User: The target is Thioesterase III. Where does this 91-residue minibinder sit on it?

Target: MSLSSVQLRVRGYHLDGYGHVNNARYLEFMEEGRWAFFDEHPSLMKELHDAGRAFVVVNLNIDYRAAAVQGDDLVIMTGIVEVGERSAICHHQIRRKDGQLVAKADLTFVLLDIRANKASPIEGHVRDTLASLTVEKSVFAD

Starting binder: GKPVRVENTATLTKGGKERKIIMVQELDENGKLTKLNLDPDPDDGDATLARLFEGHARNPDMSFAQFKAFFAQVADLFDDIKVEQRVEPLN

Computed backbone of the complex, before any changes:
């Protein structure tokens, strides 16, 4: 699917001293969303692994829009919104089940050639796959 | 307090080449984080900074002291490291 969806309930161990979900937890929730997204594409991930290549985040922009508290049910949505020559952008939105936006983020990632220790072009089958999964940000609000 | 933008910059020098990692936090009047931007050196050639960035990015509330301490742990990788902070009102 072009979007992954992860649901979780906020527990006491997620909270900071103010009773709100710790800012670092949102990054962990987004990471779970990326795992859920790529777990649906195991042949892509195997291709990258066999070629000695990996996705690496090289920029992130996060907006923390509302606090979440113990007992909130959150939905983490994840998808690709742009594929450039050497980088792509992954978008996350975290919402309460009532639709309220809690946080959103844009993560820019590159395809690292591990042996060369350098970013490599996104091309061929990898590019075609990411492009086929790319959506407009507007679908996250639906 | 006042809403502020905090910019922490590490300037890393190796072999005469200078690279930057920039962490920007926006804080509201209560000191609560409302926006985070983590922006490594825009040069697309060297994955070392991307790997350091990835390990660093798990602490969105990082203080300037913690930011400095992180780069002290990798000081052996570089000829020079300069770490600085700039704080500006958001209005």
């Amino acid at each position: 699917m072009s979007l992954s969806s992860v649901q979780l309930r906020v527990r006491g161990y997620h909270l900071d001293g103010y009773g709100h979900v710790n800012n670092a937890r949102y990054l962990e929730f987004m990471e779970e969303g990326r795992w859920a997204f790529f777990d649906e594409h195991p042949s892509l991930m195997k291709e990258l692994h066999d070629a000695g290549r990996a996705f690496v985040v090289v920029n992130l922009n996060i907006d923390y829009r509302a606090a979440a508290v113990q007992g909130d049910d959150l939905v983490i949505m994840t998808g690709i919104v742009e594929v450039g020559e050497r980088s792509a952008i992954c978008h996350h939105q975290i919402r309460r089940k009532d639709g309220q936006l809690v946080a959103k983020a844009d993560l820019t990632f590159v395809l690292l050639d591990i042996r060369a220790n350098k970013a490599s072009p996104i091309e061929g089958h990898v590019r075609d796959t990411l492009a086929s999964l790319t959506v407009e940000k507007s679908v996250f609000a639906d | 307090g006042k809403p502020v933008r905090v910019e922490n910059t590490a300037t890393l020098t190796k072999g005469g080449k200078e690279r930057k990692i920039i962490m920007v936090q926006e804080l509201d009047e209560n000191g609560k984080l409302t926006k985070l931007n983590l922006d490594p050196d825009p040069d697309d050639g060297d994955a070392t900074l991307a790997r350091l960035f990835e390990g660093h990015a798990r602490n969105p509330d990082m203080s300037f002291a913690q930011f400095k301490a992180f780069f002290a742990q990798v000081a052996d990788l570089f000829d020079d490291i300069k770490v600085e902070q700039r704080v500006e009102p958001l209005n």

Expert: The site centres on the target strand from V56 to Y64. The binder's third strand runs alongside it, with T34, L36 and L38 making backbone hydrogen bonds to target Y64, I62 and L60. The binder's first helix reaches target L112 and N117, while binder loop residue P60 rests against target helix residues N23, A24 and L27. All structures and binding outcomes here are computed, not measured.

User: For the first trial, how does the binder mutation E54Q change predicted affinity?

Expert: Predicted affinity falls sharply. E54, in the binder's first helix, only grazes target V56 and V57, yet the glutamine variant cannot be placed reliably on the target. The negative charge may matter, but those light contacts don't explain the loss.

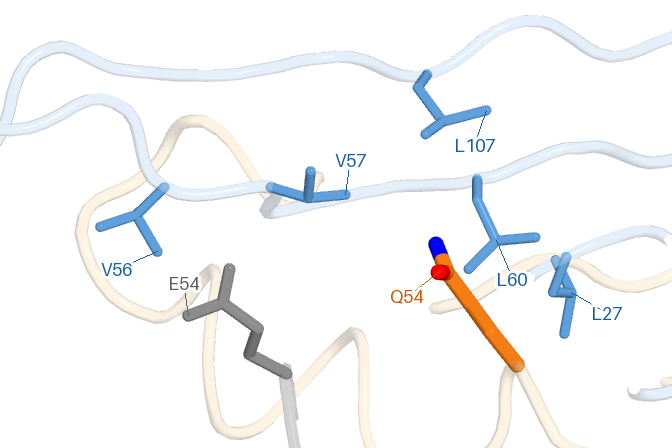
E54Q laid onto the earlier pose, with the old side chain gray, the new one orange and target residues, including V56 and V57, blue. Throughout, dashed lines are the polar contacts of just the one model drawn; a bond that most other predictions lack is treated as absent in the text.

User: Does D39S compromise recognition of the target?

Expert: No, predicted recognition is essentially unaffected. On the binder's third strand, serine hydrogen-bonds to target N59 as aspartate does. A salt bridge from binder R58 to target E31 disappears at little apparent cost. The starting design remains the current lead.

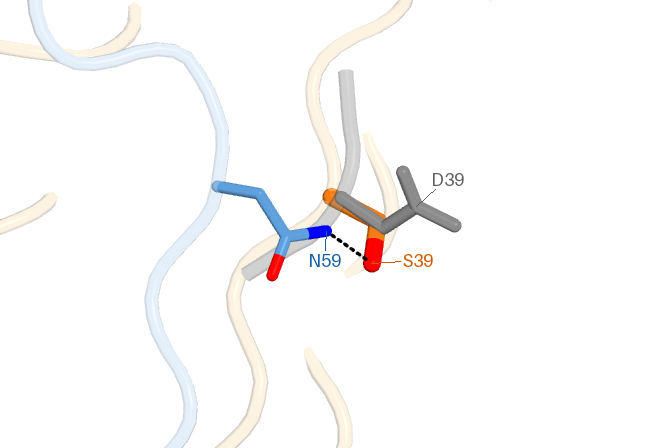
D39S beside target N59.

User: What is the predicted effect of L38I on complex formation?

Expert: It is predicted to leave complex formation about the same, so leucine stays. Both hydrophobic residues lie against target L60 and pair with its backbone. A hydrogen bond to target N59 is lost, while binder A50 gains contact with target V58.

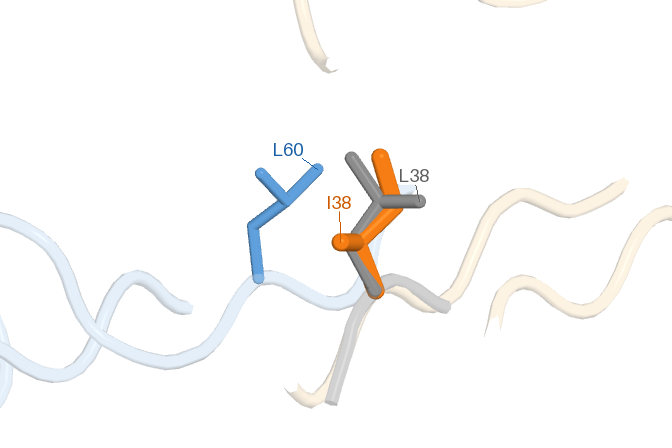
L38I beside target L60.

User: Does the G45A variant still hold onto the target as well as before?

Expert: Yes, and it is predicted to hold on better. Glycine in this binder loop only brushes target N117 and K118, whereas alanine forms a backbone hydrogen bond with target A119. Alanine is less flexible and may help settle the loop. Nearby, binder D46 and A50 gain packing against target N117 and V56 respectively, although binder T48 and R51 lose hydrogen bonds to N117. G45A is carried forward.

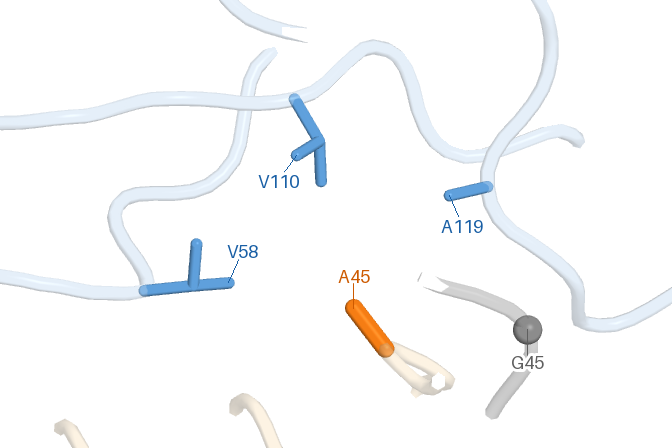
G45A near target V58, V110 and A119, with the old binder laid onto the new pose.

User: Relative to the current lead, would D43R be expected to raise or lower binding?

Expert: Neither; predicted binding is about the same. In this binder loop, neither aspartate nor arginine keeps a steady contact with the target, which may be why reversing the charge is tolerated. Binder K35 gains contact with target D63, but the mutation is not kept.

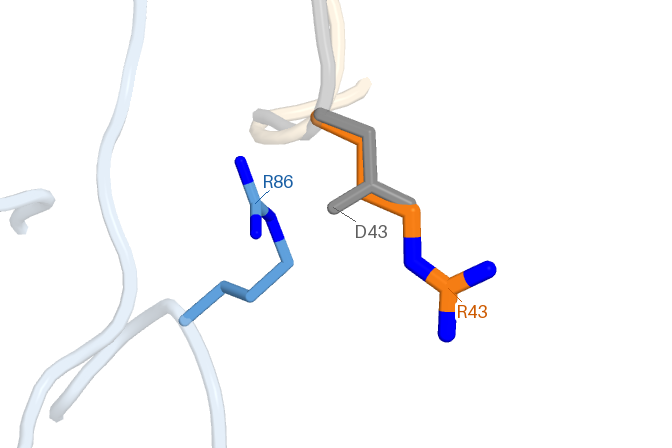
D43R with target R86.

User: How does predicted affinity respond to D39N?

Expert: It rises. Aspartate hydrogen-bonds to target N59, and asparagine reaches the same residue through its own backbone, while binder N37 loses a bond to the backbone of target L60. A neutral amide may suit this strand position, though charge removal alone seems insufficient, since serine makes no difference in the starting design. D39N joins G45A in the current lead.

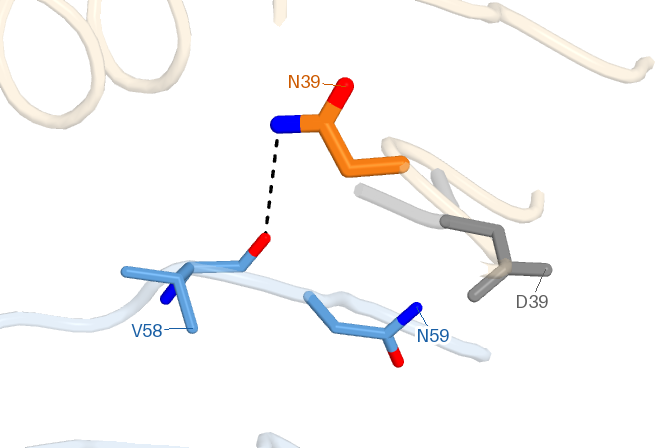
D39N beside target V58 and N59.

User: Does F53W compromise recognition?

Expert: Yes, recognition is predicted to suffer. From the binder's first helix, F53 lies across target V57, V58, N59 and L60. Tryptophan keeps no stable contact, suggesting that its double ring is too bulky here. The bond from binder A45 to target A119 also goes, although binder R58 gains a salt bridge to target E31. Phenylalanine stays.

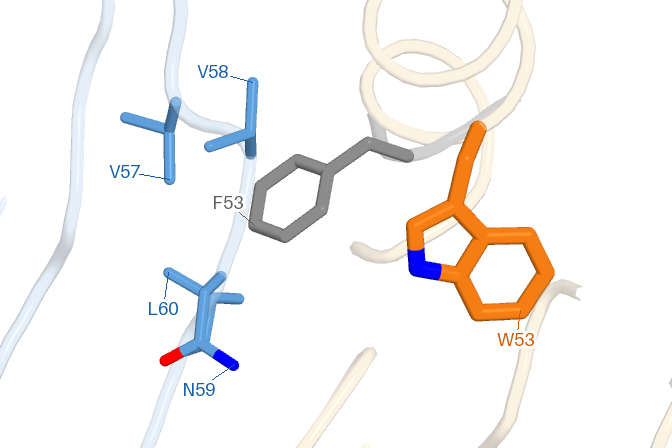
F53W with target V57 through L60.

User: What should P40M do to complex formation?

Expert: Complex formation is predicted to be favoured. In the current lead, proline only skims target N59. Methionine packs against target V58 and forms a backbone hydrogen bond with it. Proline lacks a backbone NH, so replacing it plausibly lets the strand pairing extend.

Other contacts rearrange too: binder N37 regains its bond to target L60, while binder L38 and A45 lose theirs to target N59 and A119 respectively. The current lead becomes D39N/P40M/G45A.

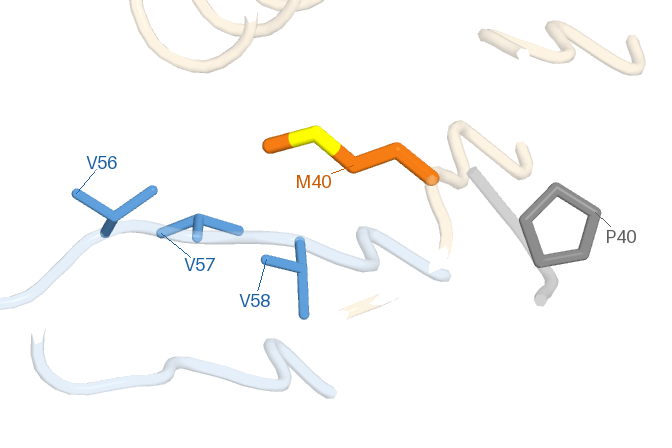
P40M near target V56, V57 and V58, with the old binder laid onto the new pose.

User: Does the F53L variant hold on as well as that design?

Expert: Yes, about as well in the predictions. Leucine keeps the packing against target V57 and V58 but gives up N59 and L60. New contacts from binder L36 to target L60 and binder N37 to target N61 may compensate. The current lead is unchanged.

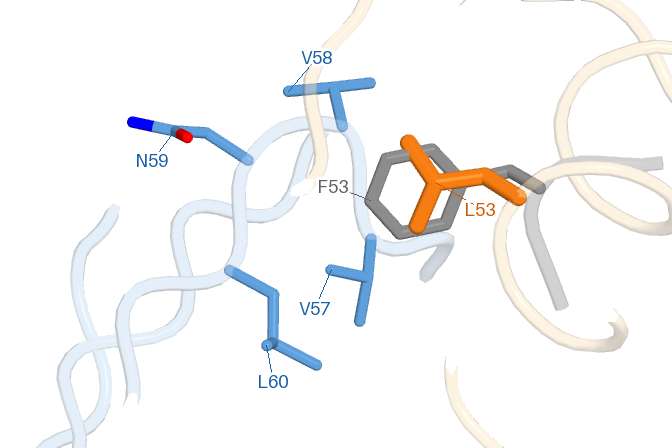
F53L with target V57 through L60.

User: Would N37L be expected to raise or lower binding?

Expert: Neither, according to the predictions, so it is not adopted. On the binder strand, asparagine hydrogen-bonds to target N59 and the backbone of L60. Leucine's side chain cannot do that and instead leans on target N61, which also gains a hydrogen bond from binder K35. The exchange appears roughly even.

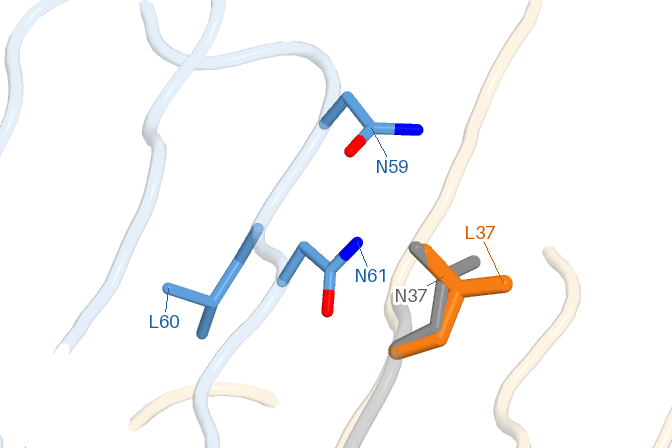
N37L beside target N59, L60 and N61.

User: What happens to predicted affinity with D43E?

Expert: It holds steady. In the current lead, binder D43 now forms a salt bridge with R86 in a target loop. Glutamate keeps both the charge and the bridge, and its extra length brings no evident benefit. Aspartate stays.

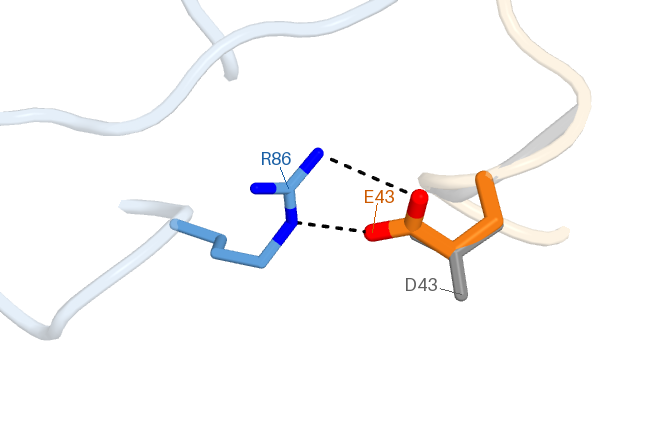
D43E with target R86.

User: Does K35V impair recognition of the target?

Expert: No, modelled recognition hardly changes. Lysine and valine both make only glancing contact with target N61 through Y64. Valine generally suits strands, but this side chain seems to contribute little to the interface. The mutation is left out.

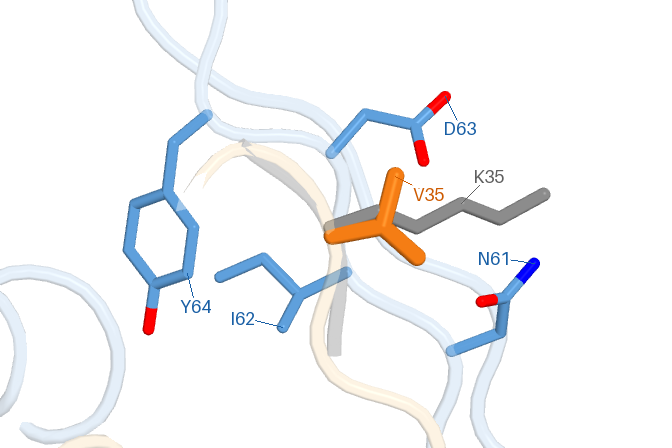
K35V alongside target N61 through Y64.

User: What is the prediction for complex formation with F53Y?

Expert: It is predicted to be largely unaffected. Tyrosine retains phenylalanine's packing against target V57, V58 and N59, loses that against L60, and hydrogen-bonds to the backbone of N59 and L60. The cost of taking its hydroxyl out of water may offset those bonds. F53 is retained.

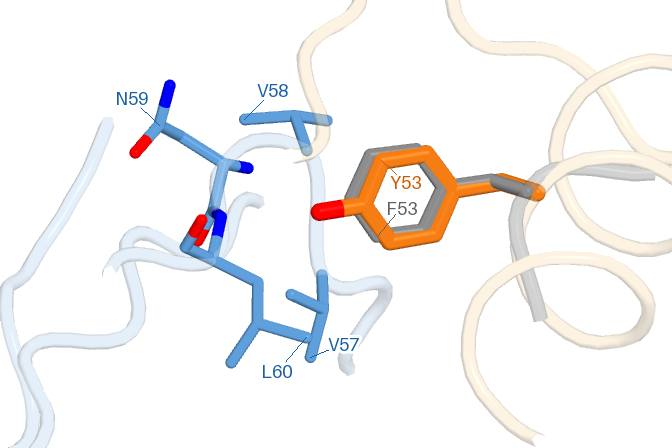
F53Y with target V57 through L60.

User: Does the L38P variant keep its hold on the target?

Expert: No, it is predicted to hold on far less well. Binder L38 pairs with the backbone of target L60, whereas proline makes no lasting contact. The binder shifts, and its N37, N39 and D61 lose hydrogen bonds to target L60, N59 and N23 respectively. Since isoleucine is tolerated here, proline's missing NH and constrained backbone are the likely cause. The mutation is dropped.

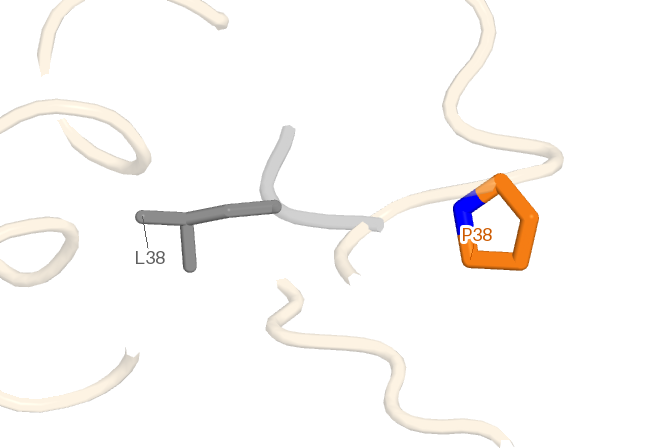
L38P with the old binder laid onto the new pose and no target residue close enough to draw.

User: Would A47L raise or lower expected binding?

Expert: Neither; expected binding stays about level. Alanine in the binder's first helix bonds through its backbone to target N117. Leucine keeps that bond and adds packing against target L112 and N117, but the contacts don't show why this brings no gain. Alanine remains.

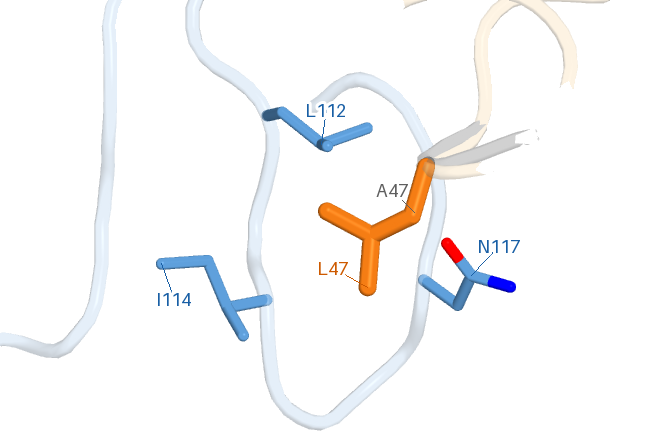
A47L near target L112, I114 and N117.

User: How does M40I change predicted affinity?

Expert: Predicted affinity holds steady, and methionine stays. Isoleucine preserves both the backbone bond and the packing with target V58. This supports the inference that the position benefits from an available backbone NH and a hydrophobic side chain, with no special need for methionine.

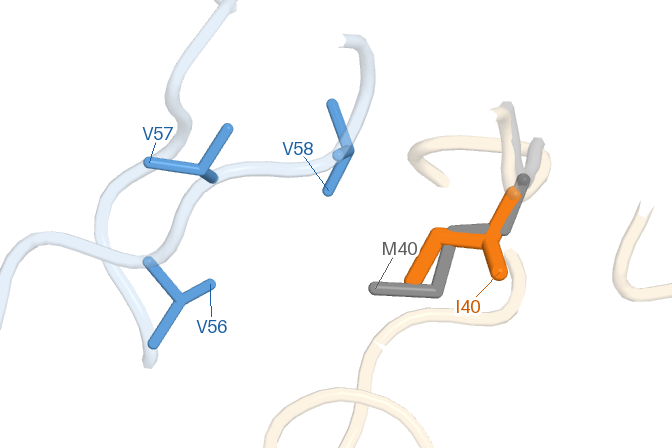
M40I beside target V56, V57 and V58.

User: Which design ranks best overall?

Expert: D39N/P40M/G45A does. Its predicted binding is far better than the starting design's, and its interface is modelled with confidence.

Final binder: GKPVRVENTATLTKGGKERKIIMVQELDENGKLTKLNLNMDPDDADATLARLFEGHARNPDMSFAQFKAFFAQVADLFDDIKVEQRVEPLN

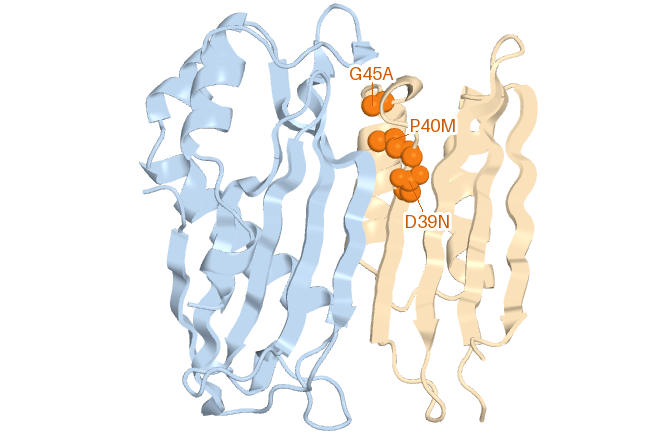
The whole final complex, with the target pale blue, the binder pale orange and side chains that differ from the start as orange spheres.

User: What does this target want from a binder?

Expert: The predictions favour an unbroken strand pairing, with binder positions 34, 36, 38 and 40 bonding to the backbone of target Y64, I62, L60 and V58. Leucine or isoleucine suits position 38, methionine or isoleucine suits 40, and asparagine is preferred to aspartate at 39.

Around that strand, they favour alanine over glycine at binder position 45, and phenylalanine, leucine or tyrosine at 53 to cover target V57 and V58. Binder L33, P60 and D61 meet the target helix around N23, though no trial tests them. The mutations tried at binder positions 35, 37, 43 and 47 make little difference, even when they add contacts.

The predictions argue against proline at binder positions 38 and 40, tryptophan at 53, and glutamine in place of E54, a residue that appears to matter far more than its light contacts suggest.